A glutamate stands out at this site on a bacterial cupin domain-containing protein: it alone sits in a helix, among loops and strands rich in isoleucine and threonine. Our binder is a 120-residue nanobody.

Target: MTTSTEGRTVTDSASDDGRPAVVLHASEITPRQRGGGARTIPLVSQQVGAKDFLNGITMFAPGSAIPEHIHNCDESVLILKGSAVAHIDGKQYPVSVGDNSFIPAGIQHFFHNTSETEELHIFWTYASTDATRTVIATGVTTRIDEEHGTNIA

Starting nanobody: QVQLQESGGGLVQPGGSLRLSCAASGSISRINIMGWYRQTPGNQRELVATITSGGGTYYADSLKGRFTISRENAENTVYLQMNSLKPEDTAIYYCKYVRVSSPSRGKDYWGQGTQVTVSS

Predicted complex (target, then binder):
């Protein structure tokens, strides 16, 4: 018997720890509003049984960015659609579809969608289910899973 | 727990300079943000500058060019170099430490403040 919850198909699996495998259908997941012209589709999270990482897709409206920040864990960012300027460690890097950034824990960064007309889509992975974001201008820290509504505690 | 020790405040003439320091001790996280805020009577604390454990800096727009934040790698100590001081810079300056660690949320720690007075 398989069950379905927003945008996922749960398999009948016999994993050693009772965690079923899932397929996550991004087109069927309601994006979460992030403010500042950003929307996020969470994918892998503790809600689906992940223990070691989080991932998802963030879509940035033309001209948008989120404030410069750091994480408590490593991050991988792949460009899925559009182009951006990646601000990493105080330097700027033009990036486009297929480019991937590795951002170590504690390194300040943000991505800026410099297009006046097109969305930027990024696929990000955080190397911890306890990942946080700390905005450097304010010092405010939030859990990524709280920002995305995927926390379980 | 994190303790913050501020120093370097005092009385200075307009146009002068001061260097504030803040040493963090206790349960120091590898990833953190330290910074300086200031407060005048009747007003909220306002950002002056922040610096990450990786060396990234952020300054309040109104203070760019006159103030410089820096930190010493081994000692968890941050400095605020304040140049071309004006009477409007008179305030209590507070050091802030933000823990950035897994699995817990960051937590803010504040120093007791050091008075800076710019007066002729």

All structures and outcomes here are computed predictions, plausible but never measured. Numbering runs sequentially along each chain. Replacements are always in the binder, and each variant is compared with the best design so far, the parent sequence.

At the start, that glutamate, target E146, forms a salt bridge with binder R105 in CDR3. In CDR1, I31 rests against target N72, A105 and G106, and I33 against target I70, T134 and I136. In CDR2, Y58 covers target I136 and A137.

Q: Does G56F+S104N bring about stronger predicted binding than that of the parent sequence?

A: No, predicted binding weakens. G56 in CDR2 only grazes target Q108, and S104 in CDR3 grazes target T132. With the larger side chains, the nanobody cannot be placed reliably, so contacts offer no explanation.

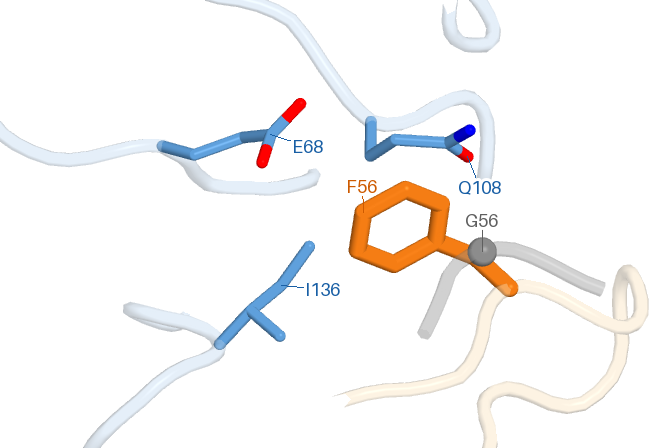
G56F beside target E68, Q108 and I136, with the old residue gray, the new one orange and the target's residues blue. Throughout, dashed lines are the polar contacts of just the one model drawn; the text follows the consensus of the predictions, so the two can differ.

Q: Does R99Y+P103G weaken or strengthen modelled binding?

A: Neither; it holds about steady, and we keep the parent sequence. In CDR3, neither arginine nor tyrosine at 99 makes lasting contact. G103 trades proline's packing against target D130 for a backbone hydrogen bond. Meanwhile, binder T50 loses its bond to target I136, and binder V100 leaves target I70 and T134, so gains and losses may cancel.

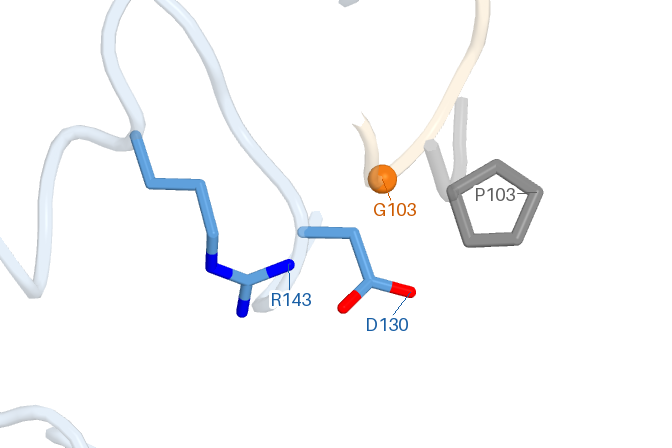
P103G with target D130 and R143.

Q: Is T52Y+S101T expected to retain, exceed or fall short of the parent sequence's binding?

A: It falls short. T52 in CDR2 lightly touches target I70, G106, Q108 and I136, while S101 in CDR3 brushes target N72. Tyrosine may be too large for that enclosed spot, but there is no dependable structure to check.

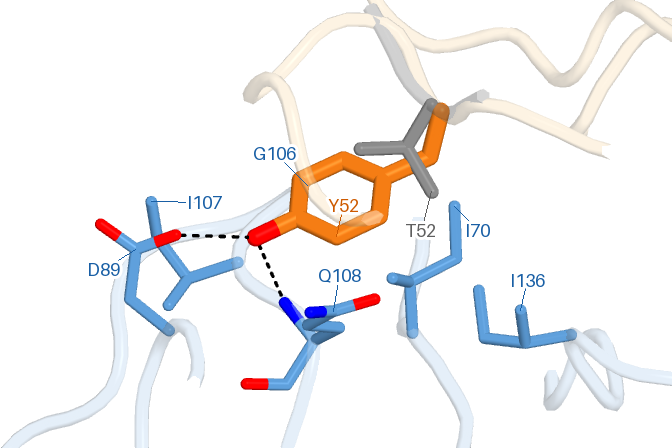
T52Y among target I70, G106, Q108 and I136.

Q: Does G56L+G106A gain or lose predicted affinity compared with the parent sequence?

A: It loses predicted affinity. Binder G56 skims target Q108, and the binder's own G106, in CDR3, skims target T141. Replacing glycines restricts a backbone, but the variant's placement is too uncertain to reveal a cause.

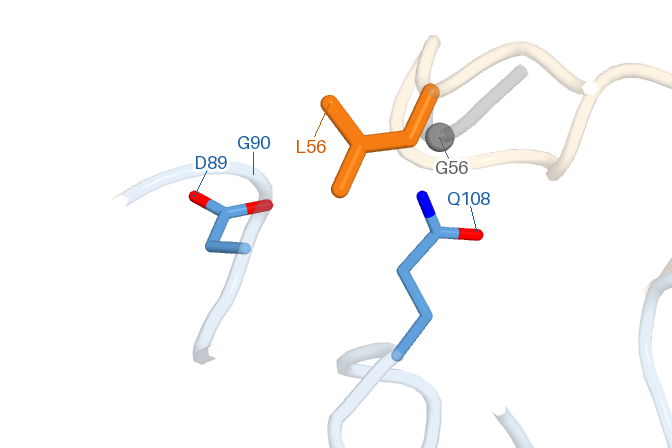
G56L near target D89, G90 and Q108.

Q: Can V98I+S101Q out-bind the parent sequence in the model?

A: Yes, by a wide margin, and both CDR3 replacements carry forward. I98 sits against target G139 as valine did, with an extra carbon. The longer Q101 still brushes target N72 and now reaches T132 and T141.

New hydrogen bonds join the binder's V100 backbone to target T132, and binder S102 to target R143. In exchange, binder I31 leaves target G106, and binder I33 and T50 release target I136. CDR3 seems to settle better along the target's strands, though we cannot credit either replacement alone.

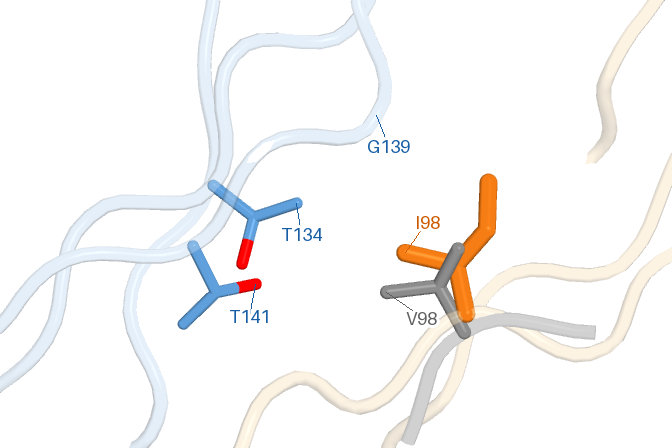
V98I with target T134, G139 and T141.

Q: For predicted binding, is S102Y an upgrade or a downgrade?

A: A steep downgrade. This CDR3 serine gives up its hydrogen bond to target R143, and the tyrosine lies against target D130 instead. Binder I31 regains target G106, but that does not compensate. A small polar side chain apparently suits this position better than a ring.

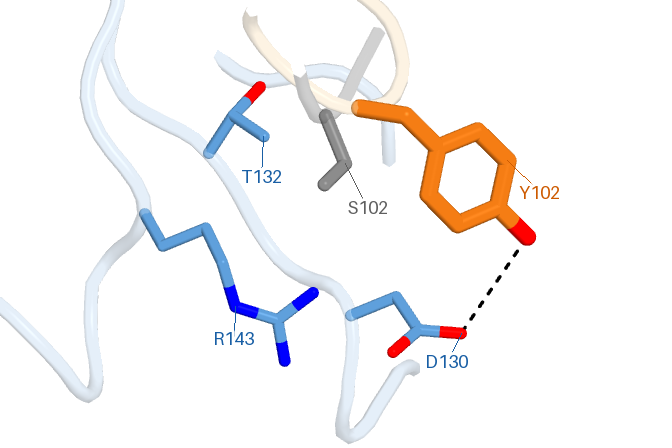
S102Y with target D130, T132 and R143.

Q: Does T52Y+S102K produce stronger computed binding than the parent sequence shows?

A: No, computed binding weakens sharply, and no trustworthy arrangement emerges. Tyrosine again replaces the lightly touching T52, while lysine removes the serine that bonds to target R143. Repulsion between lysine and that arginine is plausible, but we cannot separate the two replacements.

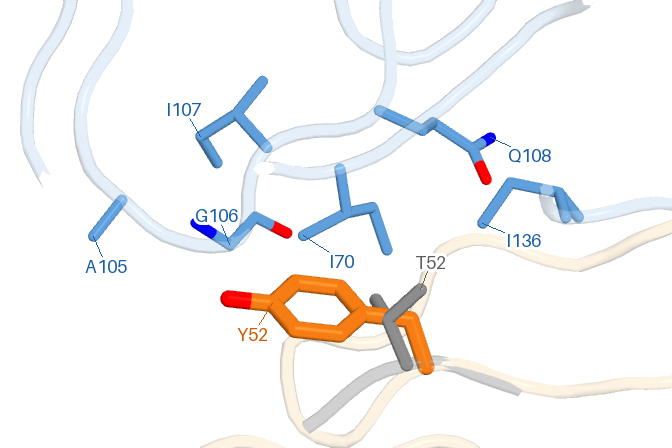
T52Y surrounded by target I70, A105, G106, I107, Q108 and I136.

Q: Does G56L alone weaken or strengthen predicted binding?

A: It weakens it. Where glycine hardly met target Q108, leucine presses against I107 and Q108. Over in CDR3, however, S102 loses its hydrogen bond to target R143, and binder P103 leans on that arginine instead. The added packing may come at the price of a shift elsewhere.

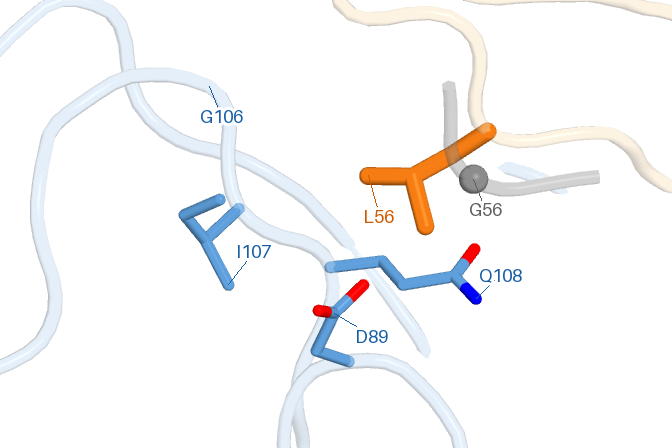
G56L beside target I107 and Q108.

Q: Does G56L+Y58W retain, exceed or fall short of the parent sequence's modelled binding?

A: It falls short. In CDR2, L56 now meets target D89 and Q108, and W58 covers target I136 and A137 as tyrosine did. Binder S104 gains hydrogen bonds to the target's T141 backbone, and binder P103 meets target R143. Binder S102 again loses its bond to that arginine, but with so much gained, the contacts explain this result poorly.

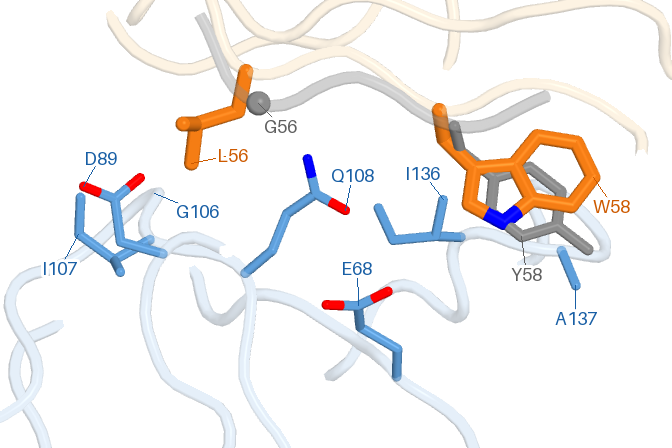
G56L+Y58W with target D89, Q108, I136 and A137.

Q: Should we expect Y58R+D108E to gain or lose affinity?

A: It is predicted to lose a great deal. Y58 lies over the target's nonpolar I136 and A137, whereas D108 in CDR3 only skims target G139. Putting a charge on that nonpolar patch is a reasonable suspect, although the variant yields no reliable complex.

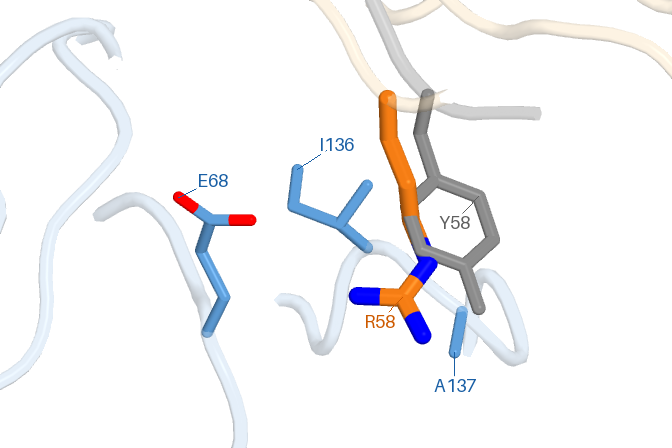
Y58R near target E68, I136 and A137.

Q: Can T57H+R99Q be expected to out-bind the parent sequence?

A: No, it falls far short. T57 in CDR2 grazes target Q108, and R99 in CDR3 bonds through its backbone to target T141 in this parent sequence. Glutamine could in principle keep that bond, and without a credible placement the loss remains unexplained.

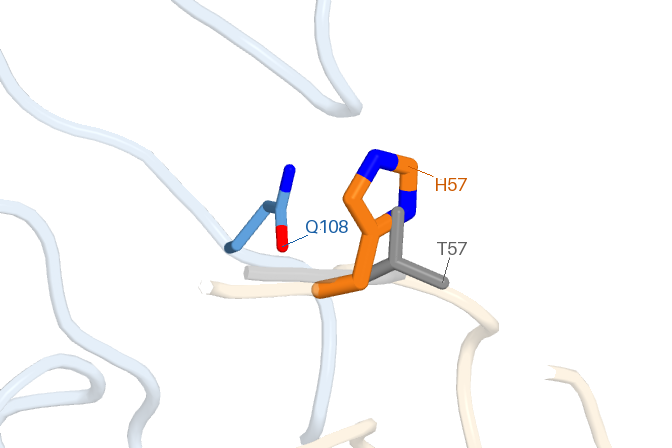
T57H beside target Q108.

Q: For modelled binding, is G54S an upgrade or a downgrade?

A: An upgrade, and it joins the parent sequence. This CDR2 glycine has no lasting contact, whereas serine hydrogen-bonds to the backbone of target G106. Binder I31 also returns to that residue. A small hydroxyl probably helps secure the target loop while needing little room.

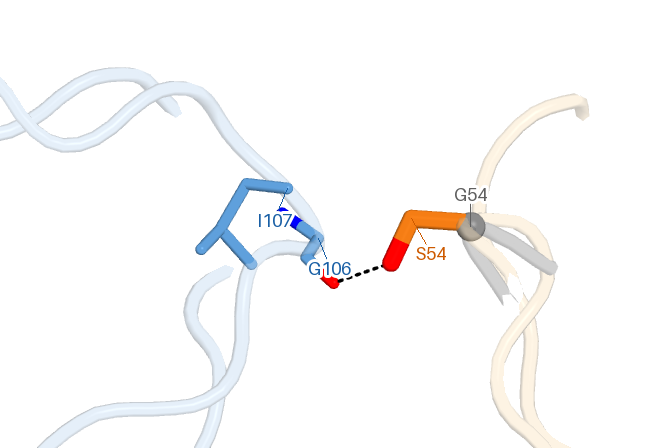
G54S with target G106 and I107.

Q: Does S54N+P103Y bring about stronger predicted binding?

A: No, predicted binding weakens greatly. N54 extends serine's reach, bonding to the backbones of target A105 and G106 and resting on I107. Binder I31 and T57 also gain contacts. But Y103 abandons proline's packing against target T141 and merely brushes T132 and R143, while binder R99 and V100 lose their backbone bonds to target T141 and T132. The CDR3 losses appear to outweigh the gains elsewhere.

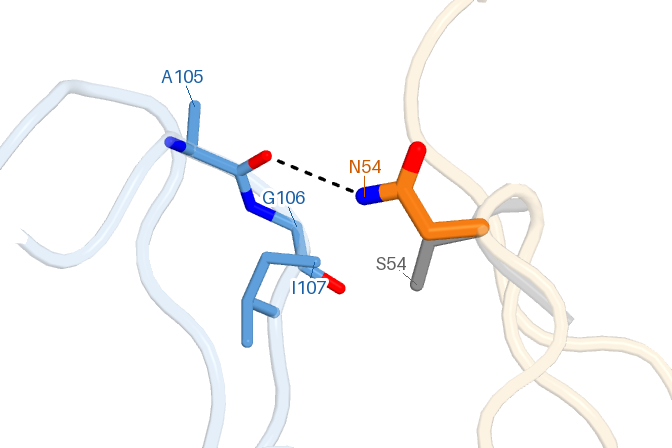
S54N with target A105, G106 and I107.

Q: On the present parent sequence, does G56F+S104N weaken or strengthen computed binding?

A: It strengthens it, and both replacements are kept. Glycine only grazed target Q108, but the F56 ring spreads across target E68, Q108 and I136. S104 had no steady partner, but N104 nestles against target T141 and hydrogen-bonds to the backbones of G139 and T141, a job well suited to an amide. This same pair set back the starting design, so its value seems to depend on the replacements adopted since.

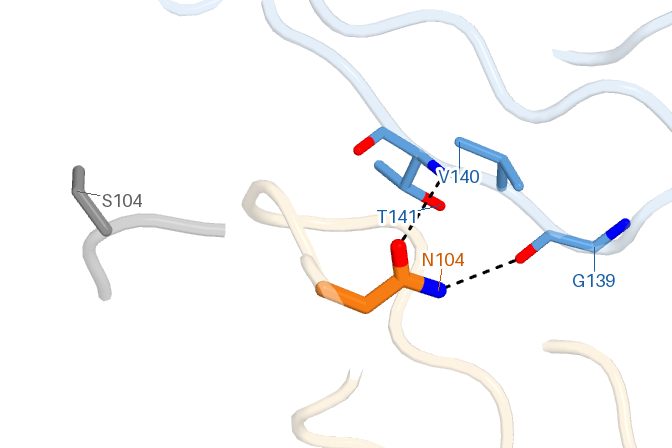
S104N with target G139, V140 and T141, the old binder overlaid on the new pose.

Q: Is Y58L+P103E predicted to retain, exceed or fall short of the parent sequence's binding?

A: It falls far short. L58 still covers target I136 and A137. P103 now rests on target R143, yet glutamate there finds no stable partner despite its opposite charge. Binder S102 moves against that arginine, but binder V100 leaves target I70 and N72, and binder N104 loses its bond to target G139. CDR3 may be loosened, though the smaller leucine could also contribute.

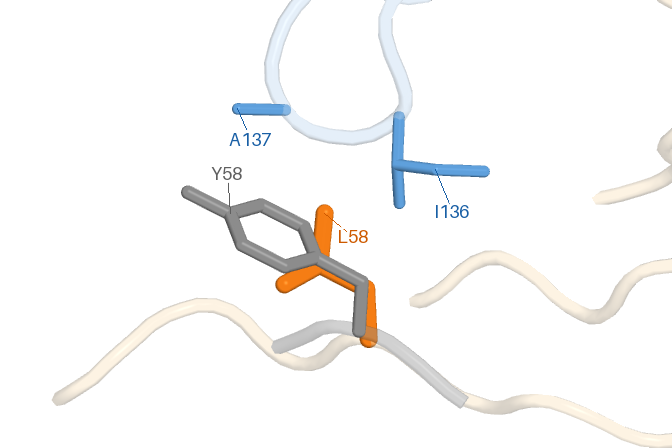
Y58L over target I136 and A137.

Q: Does S54A+V100N gain or lose modelled affinity?

A: It loses heavily in the model, leaving no dependable complex. By now S54 only brushes target G106, I107 and Q108, while binder V100 fits against target I70 and N72 and bonds through its backbone to T132. A polar amide probably suits the target's isoleucine poorly, but losing the serine hydroxyl may matter too.

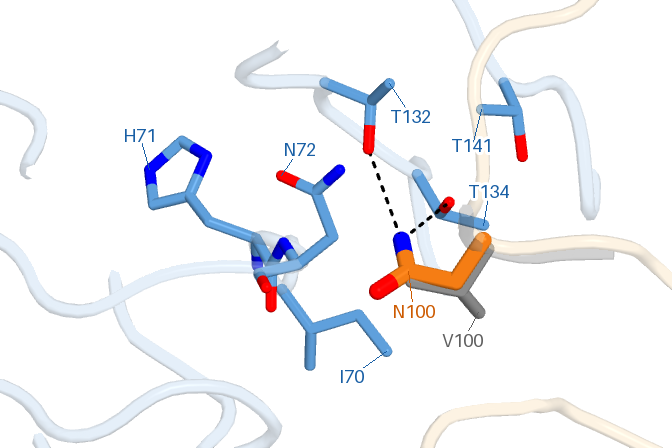
V100N among target I70, N72, T132 and T134.

The best design overall carries G54S+G56F+V98I+S101Q+S104N. It is predicted to bind far better than the start, with a confidently modelled interface.

Final nanobody: QVQLQESGGGLVQPGGSLRLSCAASGSISRINIMGWYRQTPGNQRELVATITSSGFTYYADSLKGRFTISRENAENTVYLQMNSLKPEDTAIYYCKYIRVQSPNRGKDYWGQGTQVTVSS

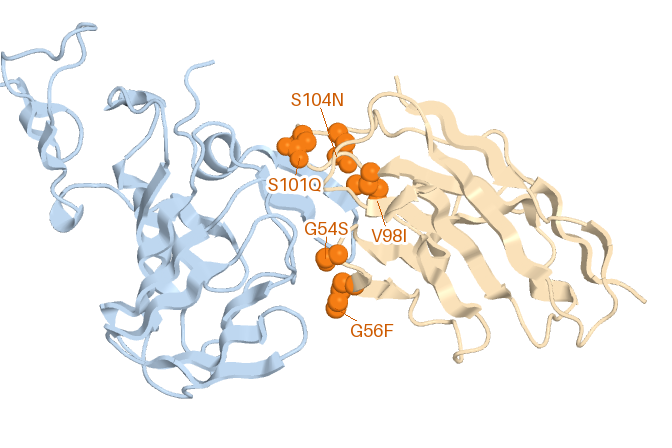
The whole final complex, with the target pale blue, the binder pale orange and side chains that differ from the start as orange spheres.

So what does this target want? The predictions favor nonpolar side chains over its isoleucines and nearby loops: aliphatic at binder I31, I33 and V100, aromatic at F56 and Y58, with a small polar serine at 54. They also favor a CDR3 lying along the target's strands. Here I98 and Q101 help as a pair, the R99 and V100 backbones bond to target T141 and T132, and the N104 amide meets target backbone. Binder P103 rests on target R143, and binder R105 supplies a positive charge for target E146.

The predictions disfavor tyrosine at binder position 102 and leucine at 56. Paired replacements also caution against tyrosine at 52, a charge at 58, a polar residue at 100, and tyrosine or glutamate at 103. Above all, they argue against adding contacts elsewhere at the expense of CDR3's hold on the strands.